User: The target is ribosomal RNA small subunit methyltransferase A from Aquifex aeolicus.

Target sequence: MVRLKKSFGQHLLVSEGVLKKIAEELNIEEGNTVVEVGGGTGNLTKVLLQHPLKKLYVIELDREMVENLKSIGDERLEVINEDASKFPFCSLGKELKVVGNLPYNVASLIIENTVYNKDCVPLAVFMVQKEVAEKLQGKKDTGWLSVFVRTFYDVNYVMTVPPRFFVPPPKVQSAVIKLVKNEKFPVKDLKNYKKFLTKIFQNRRKVLRKKIPEELLKEAGINPDARVEQLSLEDFFKLYRLIEDSGE

Starting minibinder: GPTLGSMMTVLAIMIQKLMKAEEKGGTVEEALEAVAKDEMYRRLAKKFTKEELEDILEQAKEVVEEAQQQ

In silico complex, binder last:
């Protein structure tokens, strides 16, 4: 007899109440297109299909799970066997509500890809580790991804989800977050912006003048002896624009 | 025969229905009726023997019992 619960590889969300809350946060209406990242065994997929969506795309990497998800048999459902961290969501439509119980090991990559597809994603709702949710809000241990996301989205903390709602229960708490499109400042080249953010967050214990020319910092109105964690979103915008304009 | 992926999916359906019944004060019989009506289950279960489905159901019951001890 095979002990199947050890084969899940990650933690299966089993609470109908939590699944329904995730779906409710999307505010699904007729005509809406929803993209689910990582359908797995279909627990969230089936809840989403109880809503009046026009189309549900499920992006699933595991071929066996793709075939299982297709067995749901809903005409609005299309299952796509692709890697969601690299998939161009905007190829699926112009206004997409993105949702997923994200595998913890790839959550950051999928969130990053959501930002690359921001022009077609006004709203996303994700299950992630609680610590990831807090970092993305910029409340603790802020990092390059938090700034990258918060430049274009408000990050709303919806709820904490305790380990008992998962099989097997994780050792850490989870959270549901909601990304609501709110573009704080224009960025022409997202890959360049990411490069700037990753560079400035390297060696975060060093003062900024050791990473960025002091004259640029002063022109942006930034204390050259500050550390990156002391910068506001407005500070990042001013500094990035000066660097972008100088070709550095 | 059933694949590992299909066995895990059937297990997940059974766990979900059993957990829902527990939360609502329902019975195991009500959960099993809900499993039997699930379209995904109906299509996947065709590849399983009765004994295999019963084994998976026992595992689902164990998972639900363990979750209630959390």

Reply: The structures here are computed models, so every effect on binding is a prediction rather than a measurement.

User: What does Met8→Tyr do in the binder's first helix?

Reply: Met8 rests against target Ser7 and Phe8. Predicted affinity is about the same with tyrosine, so the starting design remains the parent sequence. Tyr8 adds contacts with target Leu4 and Met65 and hydrogen bonds to the backbone of Ser7 and Phe8. Neighbouring binder residues lose packing, which may cancel the benefit.

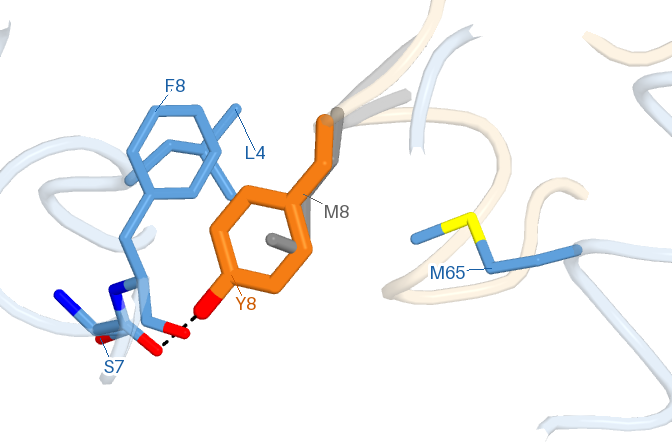
Met8→Tyr, with the old side chain in gray, the new one in orange, and target Leu4, Ser7, Phe8 and Met65 in blue. Each close-up shows one of several predicted models, with close polar atoms joined by dashes; some don't hold up in repeat predictions, and the text doesn't count them.

User: What about Gly5→Asn together with Gln59→Asp?

Reply: Gly5, in helix 1, hydrogen-bonds through its backbone to target Glu64 and Asn68. Gln59, in helix 4, touches target Met1 and bonds to the backbone of Val2 and Leu4. The pair leaves modelled binding essentially unchanged and is not kept. Asn5 bonds to target Asp62 and Glu64, while Asp59 has no steady contact, so opposing effects may balance.

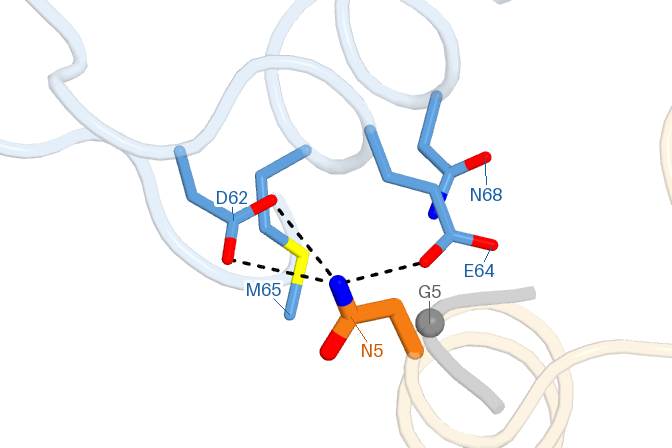
Gly5→Asn beside target Asp62, Glu64, Met65 and Asn68.

User: And Met8→Ile?

Reply: This again replaces the methionine against target Ser7 and Phe8. There is a slight predicted gain, and Ile8 enters the parent sequence. It keeps both contacts and adds target Met65. Tyrosine reached Met65 too, so the difference may be that isoleucine fits without disturbing its neighbours.

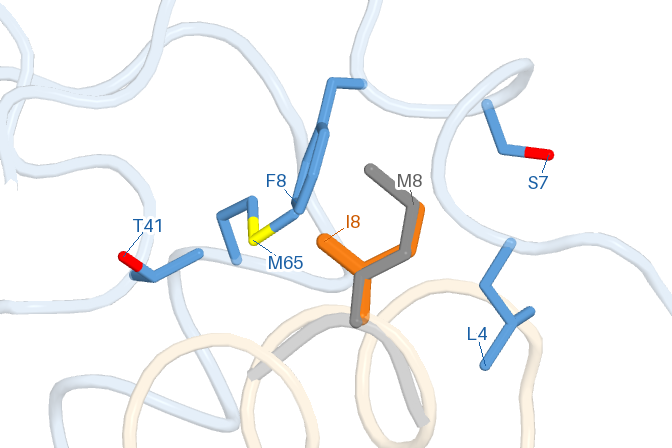
Met8→Ile among target Leu4, Ser7, Phe8, Thr41 and Met65.

User: How do Ser6→Asp and Gln16→Met fare together?

Reply: Both sit in helix 1, where Ser6 grazes target Asn68 and Gln16 grazes Val14, Glu16 and Asn43. Predicted affinity rises slightly, and both are kept. The binder shifts, with Asp6 forming a salt bridge to target Lys46 and Met16 lying against target Val14 and Val167. Either charge pairing or hydrophobic packing could be responsible.

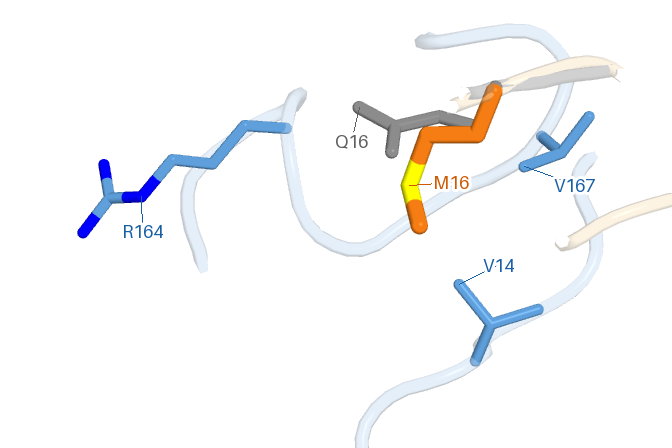
Gln16→Met near target Val14, Arg164 and Val167, with the old binder laid onto the new pose.

User: What happens with Ala12→Val?

Reply: Ala12, midway along helix 1, now contacts target Phe8 and Val167. The modelled interaction gets weaker, so alanine stays. Val12 meets target Thr41 instead, and the pose moves, taking binder Leu4 off target Glu64, Met65 and Asn68. A branched side chain may be awkward here, and valine is also less suited to helices.

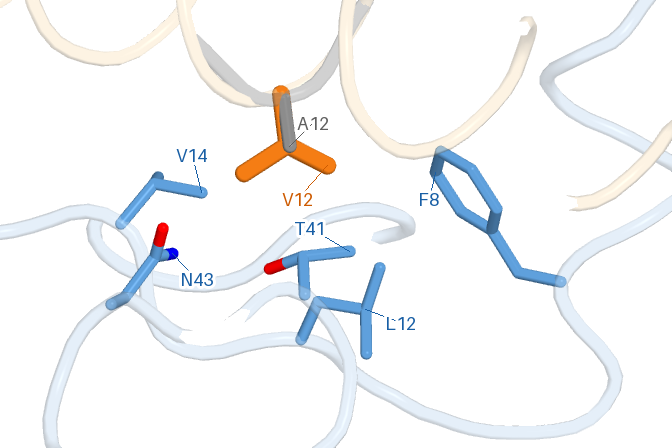
Ala12→Val near target Phe8, Leu12, Val14, Thr41 and Asn43, with the old binder laid onto the new pose.

User: What does the binder's Lys20→Arg do?

Reply: This helix 1 lysine has no stable target contact. The mutation is predicted to boost binding slightly and is carried forward. Arg20 hydrogen-bonds to the backbone of target Arg164, plausibly thanks to its longer reach and additional hydrogen-bond donors.

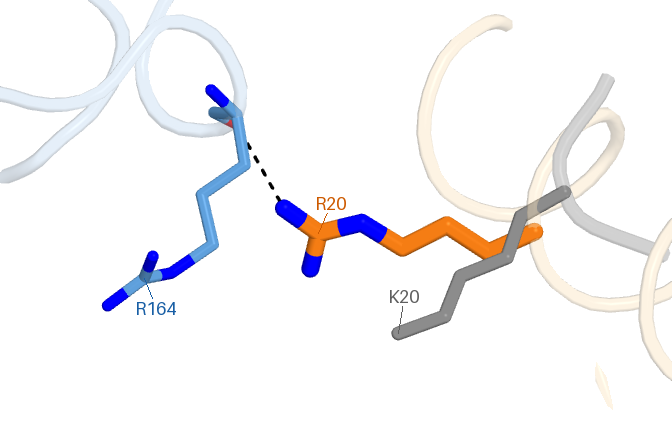
Lys20→Arg beside target Arg164.

User: And Gly5→Ala combined with Ala12→Ser?

Reply: The Gly5 backbone bonds to target Asn68, and Ala12 touches target Phe8 and Val167. Predicted affinity rises, and both join the parent sequence. In a shifted pose, Ala5 keeps the backbone bond and nestles against target Glu64 and Met65, while Ser12 hydrogen-bonds to target Thr41 and Asn43. Alanine may steady the helix, and a small hydroxyl seems suited to that polar patch, but this trial cannot divide the credit.

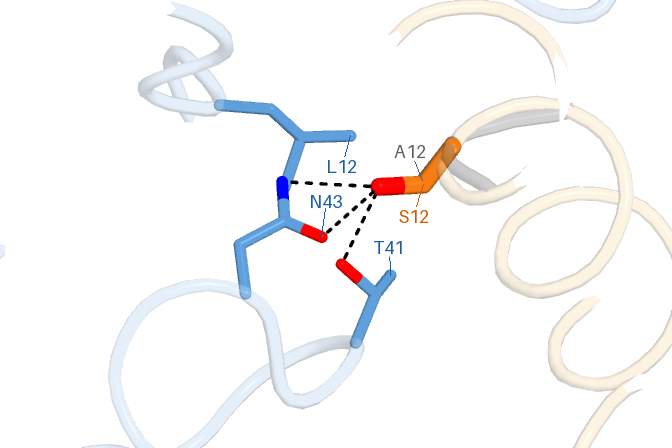
Ala12→Ser near target Leu12, Thr41 and Asn43, with the old binder laid onto the new pose.

User: What about Ser12→Tyr?

Reply: Ser12 bonds to target Thr41 and Asn43. Replacing it brings a large predicted loss, so serine stays. Tyr12 touches target Leu12, Leu13, Val14, Thr41 and Asn43 and makes hydrogen bonds of its own, but binder Thr3, Thr9 and Met16 each lose packing. Together with the valine result, this suggests there is room for only a small residue.

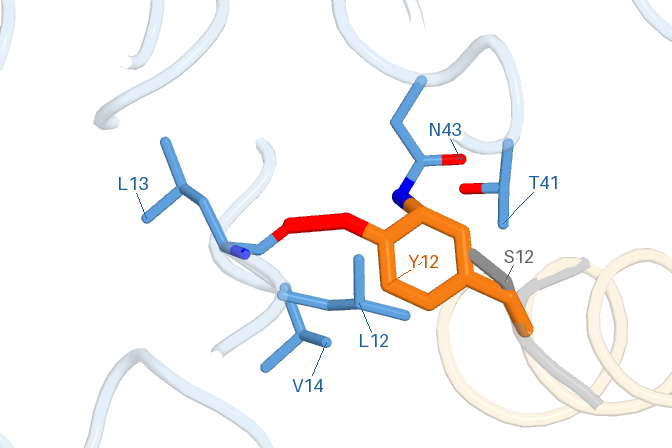
Ser12→Tyr among target Leu12, Leu13, Val14, Thr41 and Asn43.

User: How does Ala5→Asn compare with the parent sequence?

Reply: Ala5 sits against target Glu64 and Met65, its backbone bonded to Asn68. Predicted affinity falls sharply, and alanine is retained. Asn5 bonds to target Asp62 and Glu64, but binder positions 5 and 6 both lose their bonds to Asn68, and like charges approach each other elsewhere. Asparagine may have seemed harmless earlier because it replaced glycine, in a different background and alongside another mutation.

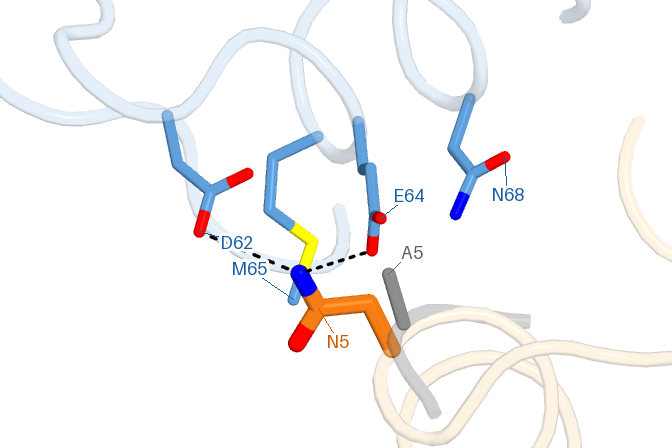
Ala5→Asn beside target Asp62, Glu64, Met65 and Asn68.

User: And Asp6→Tyr?

Reply: In the current pose, Asp6 hydrogen-bonds to target Asn68. The modelled interaction gets much weaker, so aspartate stays. Tyr6 only brushes Asn68, and binder Ala5 loses contact with target Met65. The ring probably cannot replace the short polar link and unsettles nearby packing.

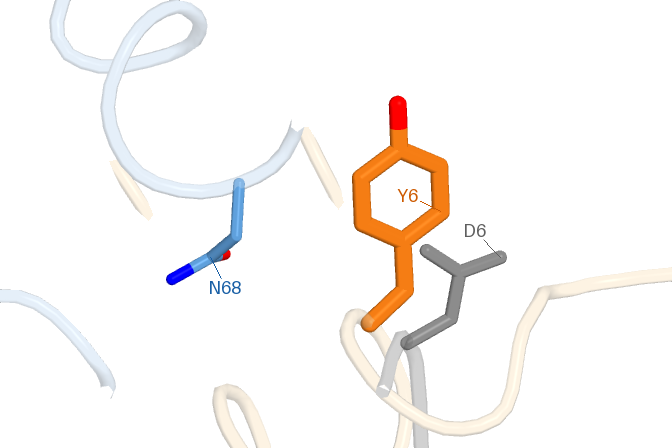
Asp6→Tyr beside target Asn68.

User: What does Arg43→Glu do in the binder's third helix?

Reply: Arg43 leans on target Ser71 and bonds to its backbone. Predicted binding holds about level, and the parent sequence is unchanged. Glu43 still touches Ser71 but lacks the hydrogen bond, suggesting that neither that bond nor the positive charge matters much.

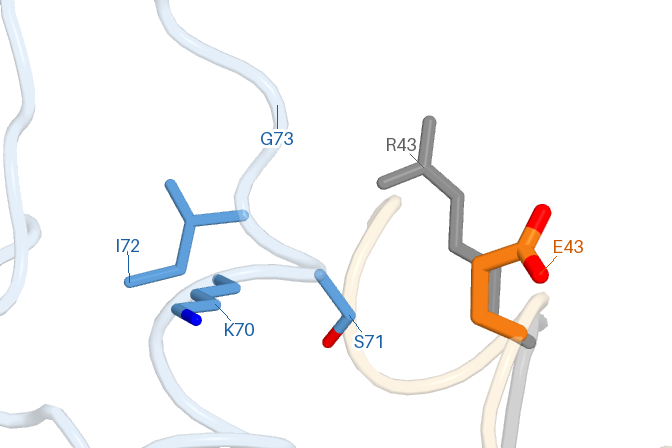
Arg43→Glu near target Lys70, Ser71, Ile72 and Gly73.

User: And Glu39→Asn, in the same helix?

Reply: Glu39 makes no lasting contact with the target. The result is a slight predicted gain, and Asn39 is kept. It only skims target Ser71 and Ile72, so the contacts do not explain the change.

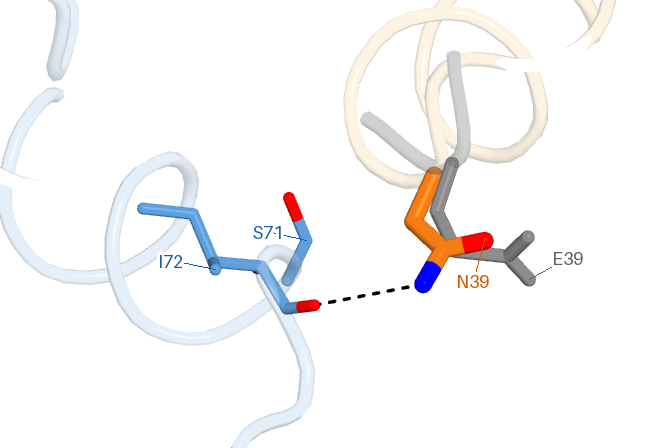
Glu39→Asn near target Ser71 and Ile72.

User: What about Asn39→Phe?

Reply: Asn39 has just that light touch on target Ser71 and Ile72. Phenylalanine is predicted to diminish binding and is not adopted. It hardly reaches Ile72, while the binder's contacts with target Met1, Val2 and Arg3 rearrange. A large hydrophobic group with little to bury against may be a poor match for this edge.

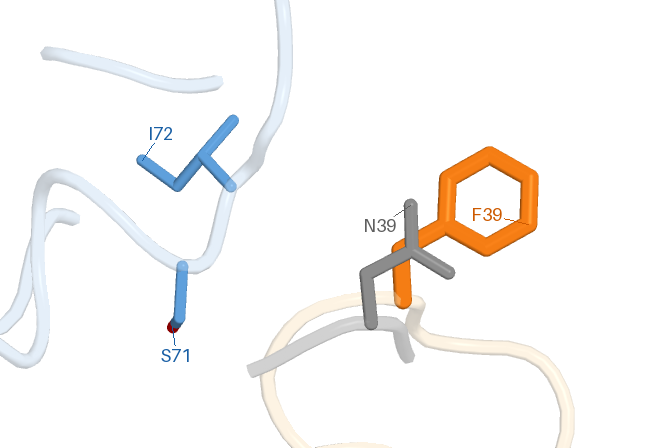
Asn39→Phe near target Ser71 and Ile72.

User: What if Ile8→Met restores the original residue?

Reply: Ile8 now rests on target Phe8 alone. Predicted affinity scarcely moves, so isoleucine stays. Met8 reaches target Phe8, Gln10 and Met65, with contacts gained and lost elsewhere. Isoleucine's earlier small advantage seems to depend on the surrounding sequence or pose.

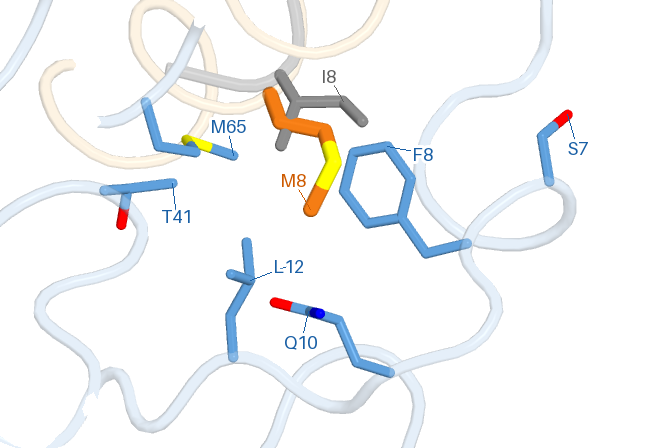
Ile8→Met among target residues including Ser7, Phe8, Gln10 and Met65.

User: How does Met16→Asn fare?

Reply: Met16 now lies across target Val14, Glu16, Leu19 and Asn43. The modelled interaction gets weaker, and methionine is retained. Asn16 makes only glancing contact with Val14 and Asn43, probably being too short and polar to cover this partly hydrophobic surface.

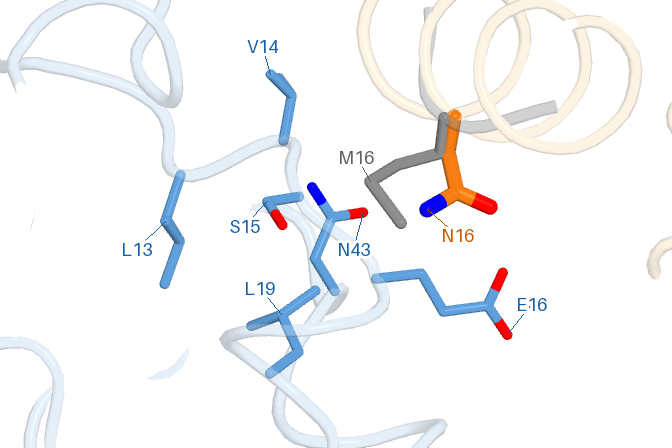
Met16→Asn among target residues including Val14, Glu16, Leu19 and Asn43.

User: And Met16→Ser?

Reply: This removes the same packing against target Val14, Glu16, Leu19 and Asn43. The predicted loss is large, so Met16 stays. Ser16 hydrogen-bonds to the backbone of target Val14, which apparently cannot make up for the surface a long nonpolar side chain buries.

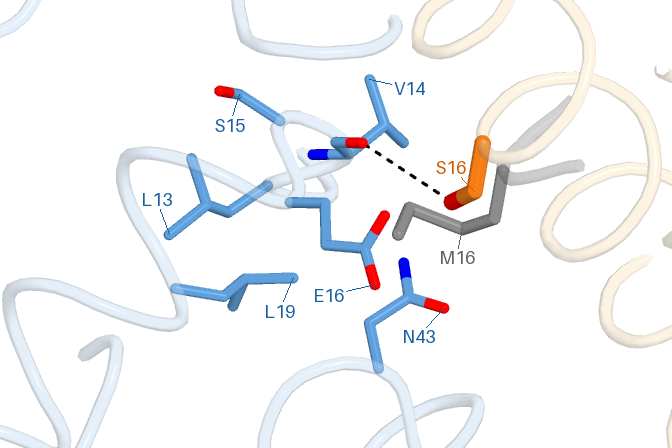
Met16→Ser among target residues including Val14, Glu16, Leu19 and Asn43.

User: What happens with Leu11→Tyr?

Reply: Leu11, in helix 1, touches target Leu4 and Phe8. The modelled interaction gets slightly stronger, and Tyr11 joins the parent sequence. It keeps target Leu4 and trades Phe8 for Lys5 and Leu12. The broad ring may suit the leucines and the hydrocarbon stretch of the lysine.

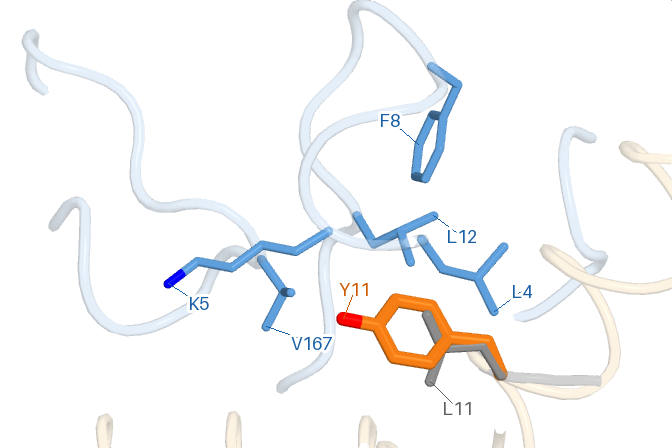
Leu11→Tyr among target Leu4, Lys5, Phe8, Leu12 and Val167.

User: What about Lys24→Arg with Leu44→His?

Reply: Lys24, in helix 1, grazes target Glu16, and Leu44, in helix 3, rests on target Asn68. Predicted affinity falls steeply, and neither is kept. Arg24 forms a salt bridge with Glu16 but comes close to the target's positive Lys20. His44 bonds to Asn68, while binder Asp6 loses its own bond there. Charge repulsion or competition for Asn68 could be the cause, and the trial does not separate them.

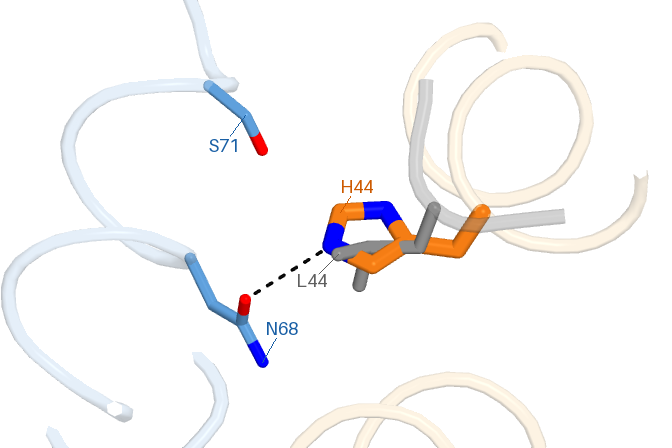
Leu44→His beside target Asn68 and Ser71.

User: Which design comes out best overall?

Reply: It is the one carrying Gly5→Ala, Ser6→Asp, Met8→Ile, Leu11→Tyr, Ala12→Ser, Gln16→Met, Lys20→Arg and Glu39→Asn. Mostly slight steps add up to a large predicted gain over the start, and the interface is modelled with confidence.

Final sequence: GPTLADMITVYSIMIMKLMRAEEKGGTVEEALEAVAKDNMYRRLAKKFTKEELEDILEQAKEVVEEAQQQ

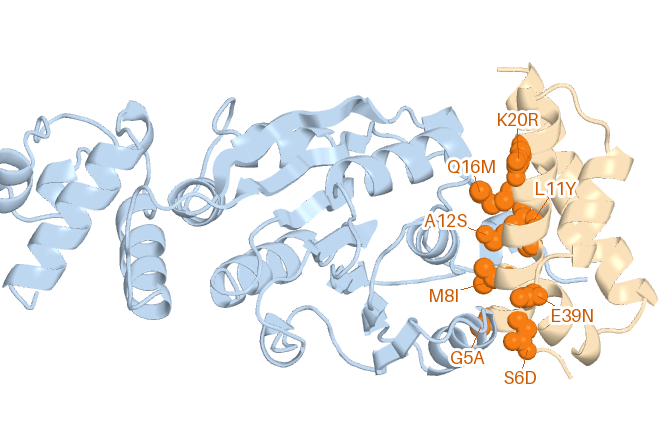
The final complex, with the target in pale blue, the binder in pale orange and side chains that differ from the start as orange spheres.

User: So what does this target want from a binder?

Reply: The predictions favor an interface led by helix 1, with small residues at binder positions 5 and 12: alanine against target Glu64 and Met65, and serine bonded to target Thr41 and Asn43. They also favor hydrogen bonds to target Asn68, supplied by Asp6, Thr9 and the Ala5 backbone.

Larger side chains belong at position 16, where methionine covers target Val14 and Leu19, and at 11, where tyrosine has a slight edge. Position 8 accepts several hydrophobic residues against target Phe8. Arginine at 20, which ends up paired with target Glu16, and asparagine at 39 are mild preferences, while position 43 tolerates a charge reversal.

Further support in the model comes from binder Met40 against target Leu69 and Ile72, helix 4 along the target's first residues, and salt bridges from Asp38 and Glu66 to target Lys46 and Lys5, though no trial isolates these.

The predictions argue against bulky or branched residues at 12, short polar ones at 16, asparagine in place of Ala5, tyrosine at 6, phenylalanine at 39, and Arg24 combined with His44. They tend to favor side chains that fit the available space, since added contacts can come at the expense of those nearby.